Mutations in a minibinder designed against EspC

The target was the excreted virulence factor EspC (type VII ESX diderm) from Micrococcus terreus.

Target sequence: MPTINYQAVFTFLDRVDPVVLDMPEDKVAVEDAVADLKLAFGTTACAGRTESAGADNLGPALMDVIVQCENLAAGTREAATHWQAGDREMAVRAESQAVE

Starting binder sequence: MSKKKKAKKLKKKAKTPKDRKLVALEIIRIYLKGFDETIEWLGELGAKKAKKKISKALKMIESKVS

In silico complex, binder last:
């Protein structure tokens, strides 16, 4: 049975967590840039199409990404925590049996 | 350079309406590249479906600028 390197997983997640935490702000920055693009089209039909693509397609897609990244990071940390706890519990049990 | 600093520098260069369109689109690309990079970090963990949605949405916006 392969041994999980949960220490490497925790190190990776510690790097990912601040990036994922910033994603809502990054989504706002994208939305602001879409609004700027809309304004640059002025009163043309392209302004309306730009707004619709941003609101109907890009915004929901970015929200889906944020939720999926949050869920993956949190779920992976939870799984690694359980694996780490399981390994420690098994080591304690083996030690207890050896004393007998 | 951070995405925020790159975006700020680009906004300073936007003098004409055409430049403003191109700058706005480039800022969108910069931030979406950041999302894509984060998805690839976590794509080893299963976030590929969301990557497709972002790519589709970006292509829709690009078609309106061209």
């Amino acid at each position: 049975m392969p041994t999980i390197n949960y220490q490497a997983v925790f190190t990776f997640l510690d790097r990912v967590d601040p990036v994922v935490l910033d994603m809502p702000e990054d989504k706002v920055a994208v939305e602001d840039a879409v609004a700027d693009l809309k304004l640059a089209f002025g009163t043309t039909a392209c302004a309306g199409r730009t707004e619709s693509a941003g609101a109907d397609n890009l915004g929901p897609a970015l929200m889906d990404v944020i939720v999926q990244c949050e869920n993956l990071a949190a779920g992976t940390r939870e799984a690694a925590t359980h694996w780490q706890a399981g390994d420690r519990e098994m080591a304690v049990r083996a030690e207890s049996q050896a004393v007998e | 350079m951070s995405k925020k600093k790159k975006a700020k520098k680009l906004k300073k260069k936007a003098k004409t309406p055409k430049d403003r369109k191109l700058v706005a689109l480039e800022i969108i690309r910069i931030y979406l590249k950041g999302f894509d990079e984060t998805i690839e970090w976590l794509g080893e963990l299963g976030a590929k479906k969301a990557k497709k949605k972002i790519s589709k949405a970006l292509k829709m916006i690009e078609s309106k600028v061209s």

All structures and binding outcomes described here were computed rather than measured.

1. The first candidate carried W41M in the binder's second helix, where tryptophan had lain against target Phe12, Val16 and Val19. Predicted affinity increased, and this became the current lead. Methionine kept only the Val16 contact, so the gain did not come from wider coverage; a flexible, nonpolar chain may simply have fitted more easily.

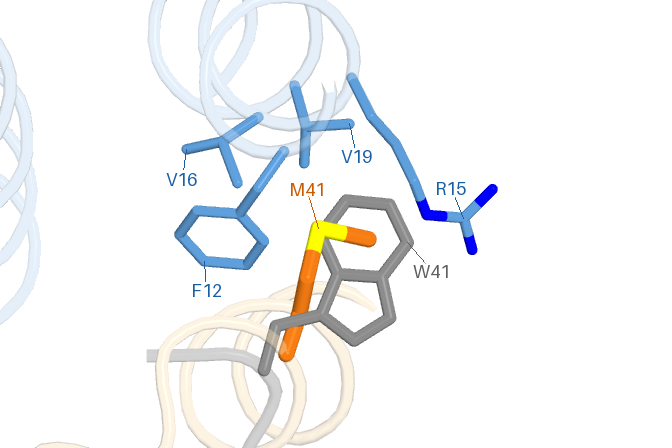
W41M beside target Phe12, Arg15, Val16 and Val19, with the old side chain gray, the new one orange and target residues blue. The close-ups each come from a single predicted structure, whose polar contacts are dashed; the description keeps to bonds found in a majority of the models.

2. K21A in helix 2 was combined with A50L and K64L in helix 3. Binder Lys21 had touched target Leu37, Ala40 and Phe41; Ala50, target Asp64 and Val65; and Lys64, target Phe41 and Arg49. The predicted gain was large, and all three were retained. Ala21 only grazed the target, while Leu50 met its Val65 and Gln68, and Leu64 its Phe41, Arg49 and Thr50. Removing positive charge near Arg49 and adding nonpolar surface plausibly helped, although the contributions were not separated.

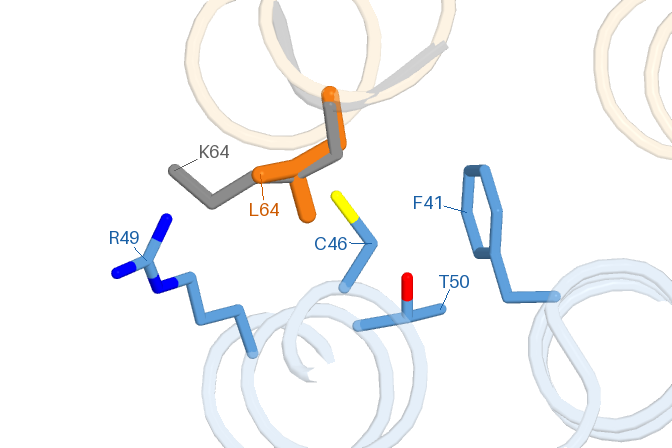
K64L with target Phe41, Cys46, Arg49 and Thr50.

3. This candidate introduced F35P in helix 2 and L45K, A47L and S63D in helix 3. Binder Phe35 had spanned target Met23, Asp26, Lys27, Leu62, Val65 and Ile66. Leu45 and Ala47 had brushed the region around target Leu72, and Ser63 had no lasting partner. The candidate ranked better and became the current lead. Pro35 kept target Met23, Asp26 and Leu62, and Leu47 reached target Val65 and Cys69; Lys45 and Asp63 stayed free. Nonpolar contact had shifted along the interface, but no single mutation could be credited.

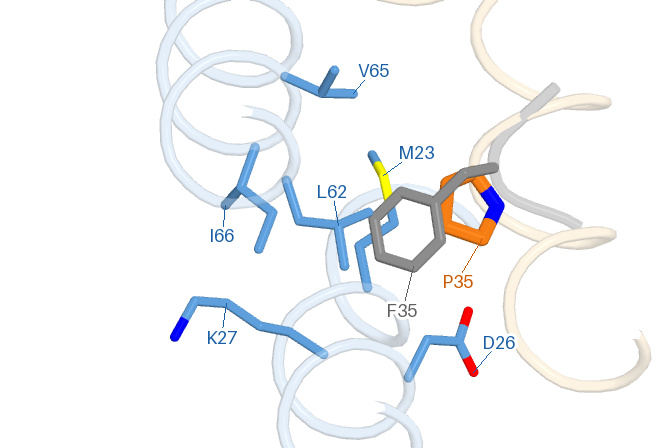
F35P among target Met23, Asp26, Lys27, Leu62, Val65 and Ile66.

4. Y31M, K48L, L50A and D63S came next. Tyr31, in binder helix 2, had rested on target Asp26 and Ala29, and Leu50 on target Asp64, Val65 and Gln68; positions 48 and 63 made no stable contact. Predicted affinity fell. Met31 lost Asp26, and Ala50 scarcely reached the target. This thinner packing probably outweighed new hydrogen bonds from the binder backbone to target Gln68.

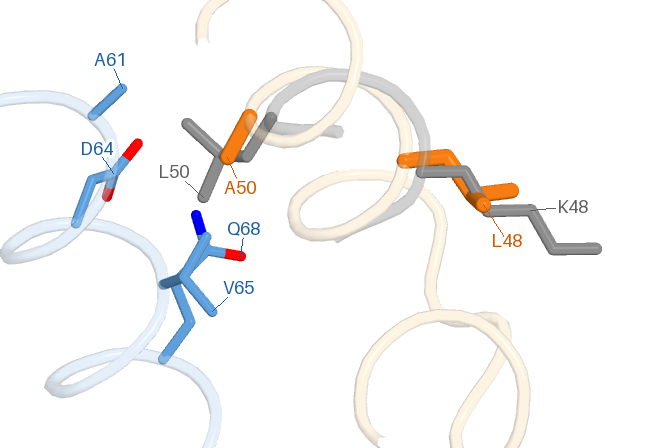
L50A and K48L near target Ala61, Asp64, Val65 and Gln68.

5. L32H, L47R and L50P replaced three binder leucines. Leu32, in helix 2, had contacted target Val30, Leu58 and Leu62, while Leu47 and Leu50 flanked target Val65. A large predicted loss followed. Arg47 hydrogen-bonded to target Gln68 but left Val65 and Cys69, His32 made only glancing contact, and Pro50 lost Gln68. Polar groups likely suited these nonpolar sites poorly, and proline may have disturbed helix 3.

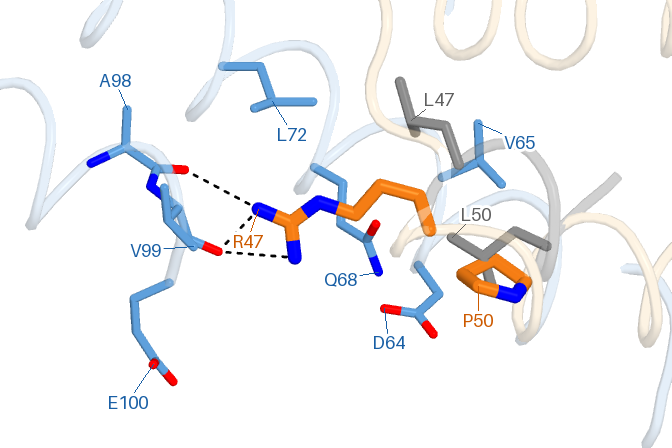
L50P and L47R near target Asp64, Val65, Gln68 and Leu72.

6. The mutations were P17D, I28V and I39E in helix 2, with M60W in helix 3. Binder Pro17 had skimmed target Ala40, Ile28 had met target Ala33 and Val34, Ile39 target Val65, and Met60 target Ala53 and Asn57. The candidate ranked far worse, and its position on the target could not be modelled reliably. A charge facing Val65 was one possible cause among several.

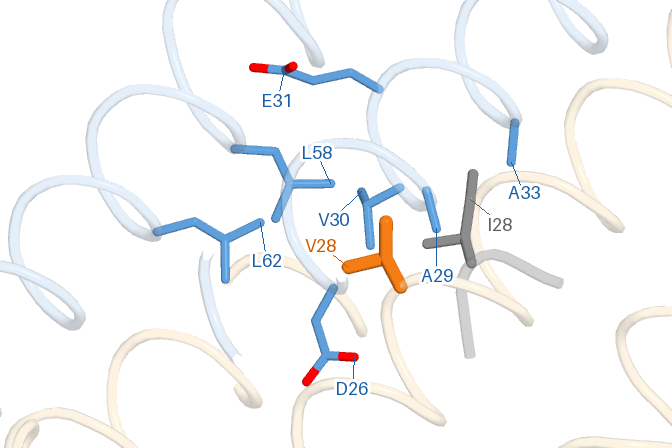
I28V overlaid on the lead's pose, near target Ala29, Val30, Ala33, Leu58 and Leu62.

7. Y31Q, L32F, P35Q and L64A were made together. The first three binder positions had covered target Met23, Asp26, Ala29, Val30, Leu58 and Leu62, and Leu64 had adjoined target Phe41, Arg49 and Thr50. Predicted affinity decreased sharply, leaving no dependable model of the complex. Reshaping the middle of the interface while trimming one end may have removed too much support.

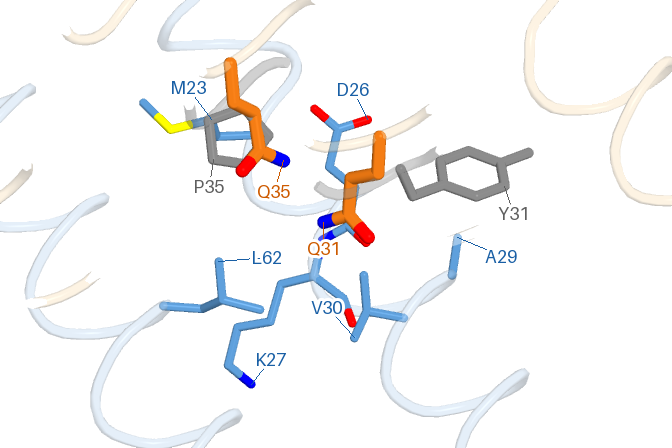
P35Q and Y31Q overlaid on the lead's pose, near target Met23, Asp26, Ala29 and Leu62.

8. Y31M was paired with E44D, in the loop between helices 2 and 3, and L47A. Binder Tyr31 had touched target Asp26 and Ala29, Glu44 target Leu72, and Leu47 target Val65 and Cys69. The result was a predicted loss. Asp44 added a hydrogen bond to target Gln68, but Met31 again lost Asp26 and Ala47 made only faint contact. The polar bond apparently did not make up for the reduced packing.

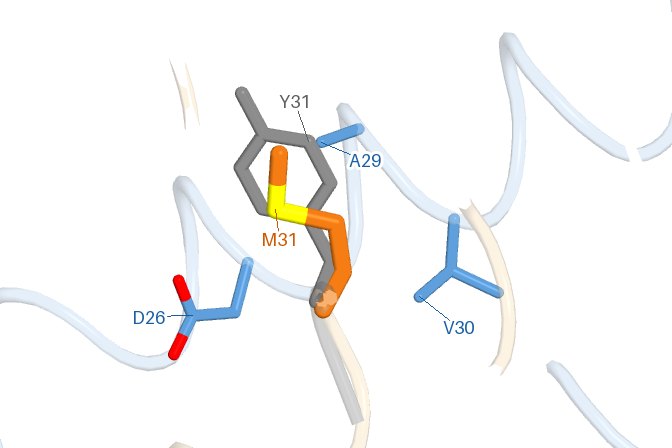
Y31M beside target Asp26, Ala29 and Val30.

9. T38A changed a helix 2 residue that met target Met23, and K56E changed a helix 3 residue with no persistent target contact. Predicted affinity rose, making this the current lead. Ala38 still met Met23, Glu56 remained free, and binder Glu37 and Met41 gained target Val19 and Arg15, respectively. The smaller alanine, which favors helices, may have let helix 2 settle closer, though an indirect effect of K56E could not be excluded.

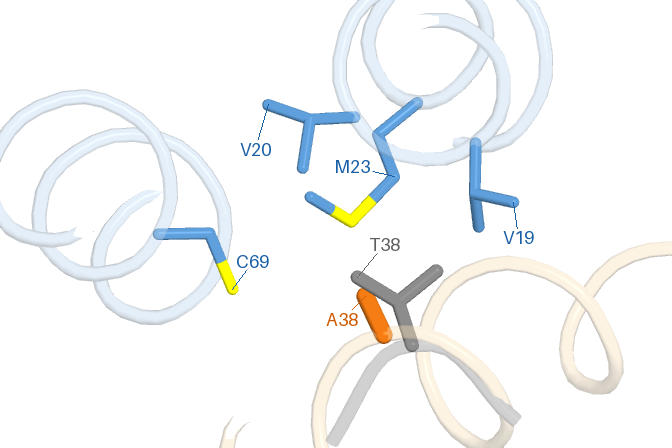
T38A with target Val19, Val20, Met23 and Cys69.

10. L50H alone replaced the binder leucine lying across target Asp64, Val65 and Gln68. Predicted affinity was essentially unchanged, and the lead was kept. Histidine preserved those contacts and hydrogen-bonded to Gln68. This partly polar site seemed to accept a polar ring that maintained the packing.

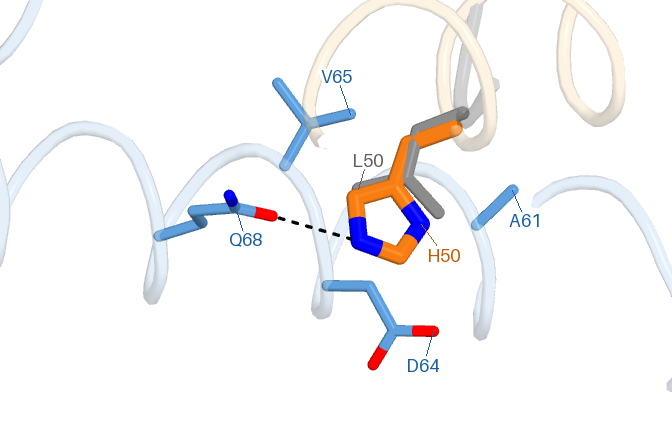
L50H with target Ala61, Asp64, Val65 and Gln68.

11. A38E placed glutamate where the binder's alanine had faced target Met23. Predicted affinity dropped steeply. Glu38 formed a salt bridge with target Arg15 and touched Val16, but binder Pro35 lost target Met23, Asp26 and Leu62. The long, charged side chain probably did not fit the original site and shifted the helix.

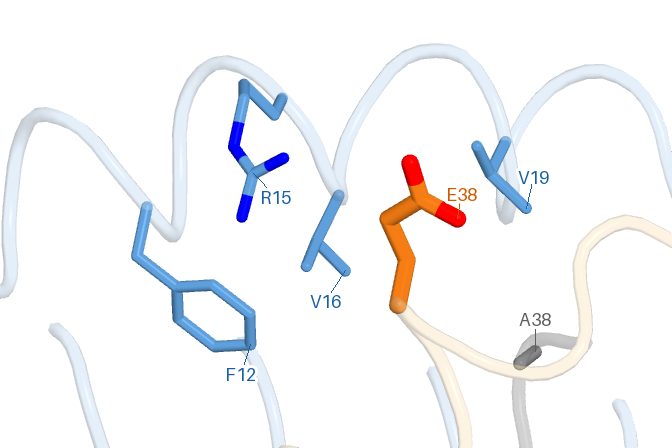
A38E with target Phe12, Arg15, Val16 and Val19, the earlier binder overlaid on the new pose.

12. Y31R exchanged the binder tyrosine over target Asp26 and Ala29 for arginine. This candidate ranked worse. Arg31 kept both neighbors and formed a salt bridge with Asp26, so the contacts did not explain the loss. A flat, rigid ring may have covered this surface better than a flexible, charged chain.

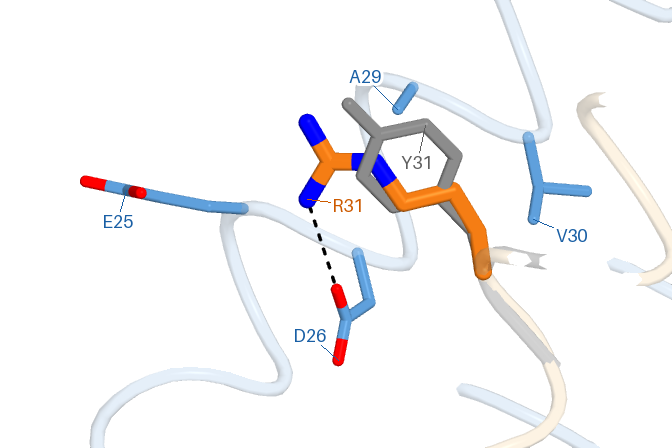
Y31R beside target Glu25, Asp26, Ala29 and Val30.

13. Y31W put tryptophan at the same binder position, in place of tyrosine's contacts with target Asp26 and Ala29. It ranked about level with the current lead and was not adopted. Trp31 held those contacts and extended to target Glu25. This was consistent with a preference for an aromatic ring, with no evident benefit from extra size.

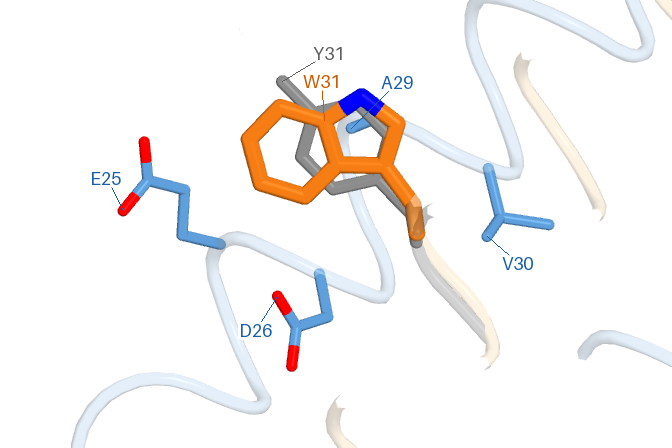
Y31W beside target Glu25, Asp26, Ala29 and Val30.

14. L42K and L50I were tested jointly. Leu42, near the end of binder helix 2, had sat among target Phe12, Val16 and Cys69, and Leu50 against target Asp64, Val65 and Gln68. The predicted loss was large. Lys42 left its nonpolar pocket for target Leu72, while Ile50 traded Gln68 for Ala61. The cost of burying a charge probably kept lysine out, although isoleucine may also have contributed.

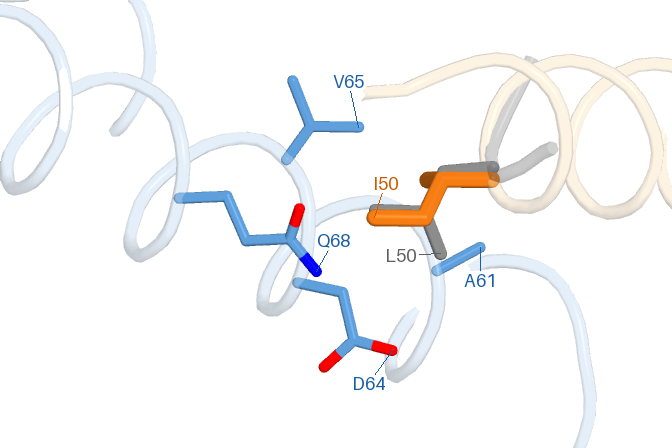
L50I with target Ala61, Asp64, Val65 and Gln68.

15. I28L, L32I, I39E and L42W all lay in binder helix 2. The original residues had contacted, in order, target Ala33 and Val34; Val30 and Leu62; Val65; and Phe12, Val16 and Cys69. Predicted affinity fell markedly, and no trustworthy binding arrangement emerged. I39E had also been present in candidate 6, which made it a suspect, but position 28 changed both times and Trp42 could have crowded its pocket.

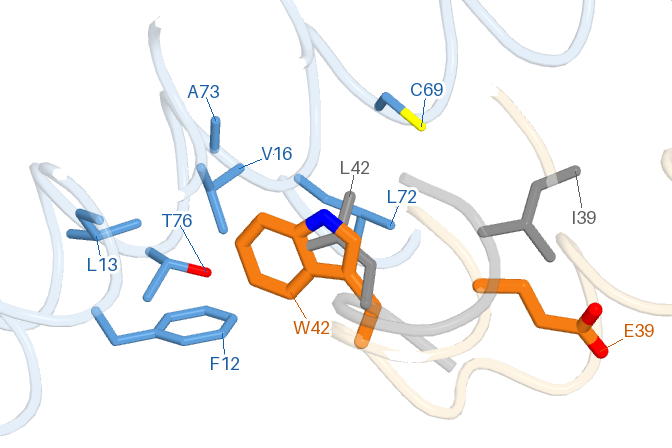
L42W and I39E near target Phe12, Val16, Cys69 and Leu72.

16. This candidate combined P35E, E37F, M41L and E44D. Binder Pro35 had met target Met23, Asp26 and Leu62; Glu37, target Val19; Met41, target Arg15 and Val16; and Glu44, target Leu72. It ranked much worse. Phe37 and Asp44 kept their partners and Leu41 traded Arg15 for Phe12, while Glu35 brought negative charge close to target Asp26. That repulsion was a plausible cause, though it was not isolated.

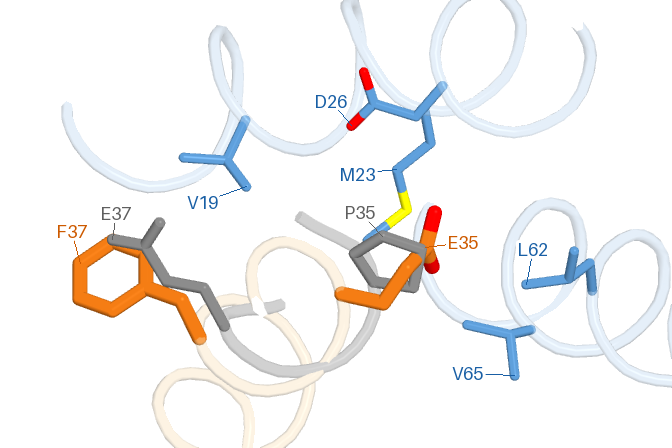
P35E and E37F near target Val19, Met23, Asp26 and Leu62.

17. A24V and I28Y altered successive turns of binder helix 2, where Ala24 had adjoined target Asp36 and Leu37, and Ile28 target Ala33 and Val34. Predicted affinity decreased greatly, and the binder's placement became uncertain. Both replacements were larger, suggesting that the helices had little spare room here.

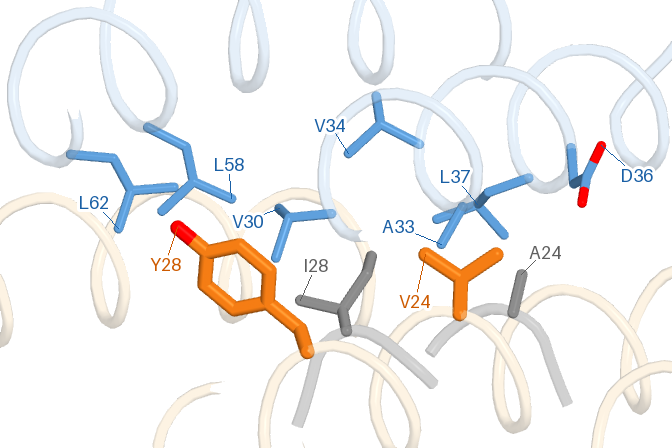
A24V and I28Y overlaid on the lead's pose, near target Ala33, Val34, Asp36 and Leu37.

18. L42A shortened the binder side chain set among target Phe12, Val16 and Cys69. Predicted affinity decreased. Alanine only brushed target Phe12 and Leu72, presumably leaving the pocket underfilled. As a single mutation, it directly supported a role for Leu42.

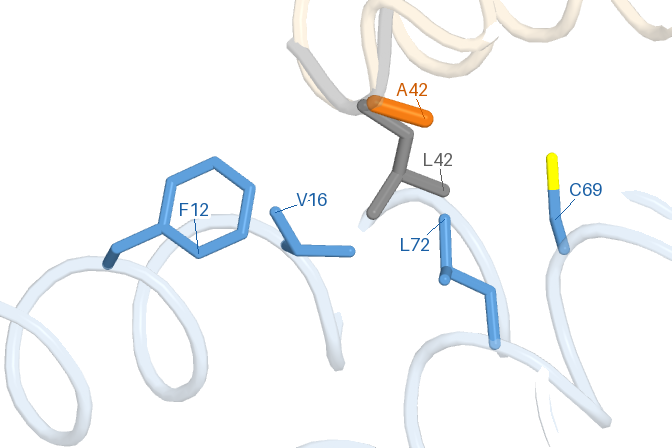
L42A with target Phe12, Val16, Cys69 and Leu72.

19. Y31E and L50E replaced the binder residues facing target Asp26 and Ala29, and target Asp64, Val65 and Gln68, respectively. The candidate ranked worse. Glu31 lay close to Asp26, and Glu50 lay close to Asp64 and lost Gln68. Like-charge repulsion at either or both sites probably contributed.

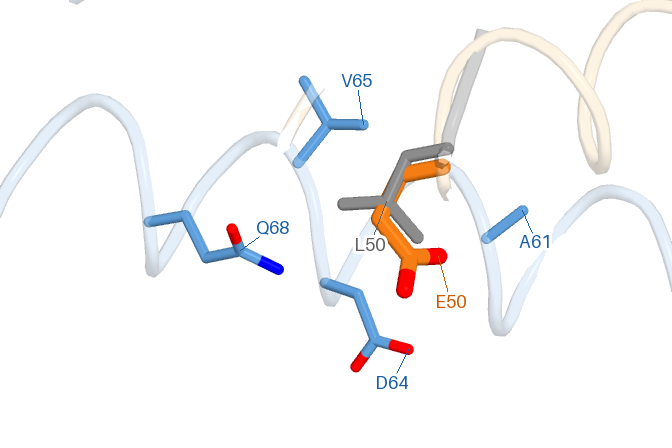
L50E with target Ala61, Asp64, Val65 and Gln68.

Candidate 9 was the best design overall. It ranked far better than the starting binder and had a confidently predicted interface, carrying K21A, T38A, F35P, W41M, L45K, A47L, A50L, K56E, S63D and K64L.

Final binder sequence: MSKKKKAKKLKKKAKTPKDRALVALEIIRIYLKGPDEAIEMLGEKGLKKLKKKISEALKMIEDLVS

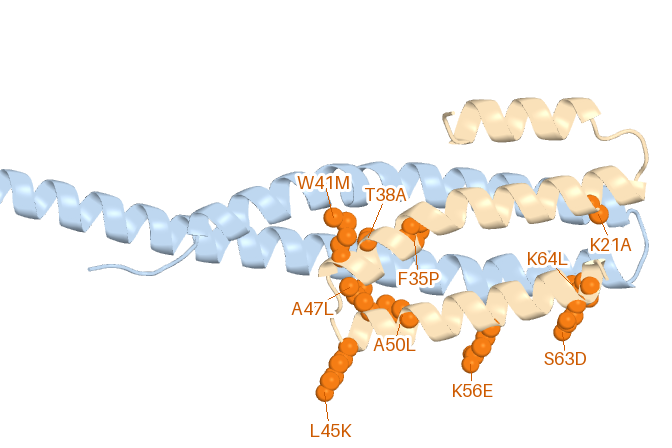
The final complex, with the target pale blue, the binder pale orange and side chains that differ from the start shown as orange spheres.

The predictions favored a largely nonpolar face across binder helices 2 and 3. Single mutations supported leucine at 42 for the target's Phe12, Val16 and Cys69 pocket, methionine over tryptophan at 41, and alanine over glutamate at 38, facing target Met23. They also favored an aromatic ring at 31, over target Asp26 and Ala29, and accepted leucine or histidine at 50, against target Val65 and Gln68.

Evidence from combined mutations was less specific. It favored keeping binder Ala24 and Ile28 compact along target Ala33 to Leu37, and Leu32 and Pro35 near target Leu62. It likewise supported aliphatic side chains at 39 and 47, by target Val65 and Cys69, and leucine at 64, by target Phe41 and Arg49.

The predictions argued against charges at nonpolar sites, acidic residues beside target Asp26 or Asp64, extra bulk at binder positions 24 and 28, and trimming the interface leucines to alanine. New salt bridges and hydrogen bonds did not compensate when close packing was lost.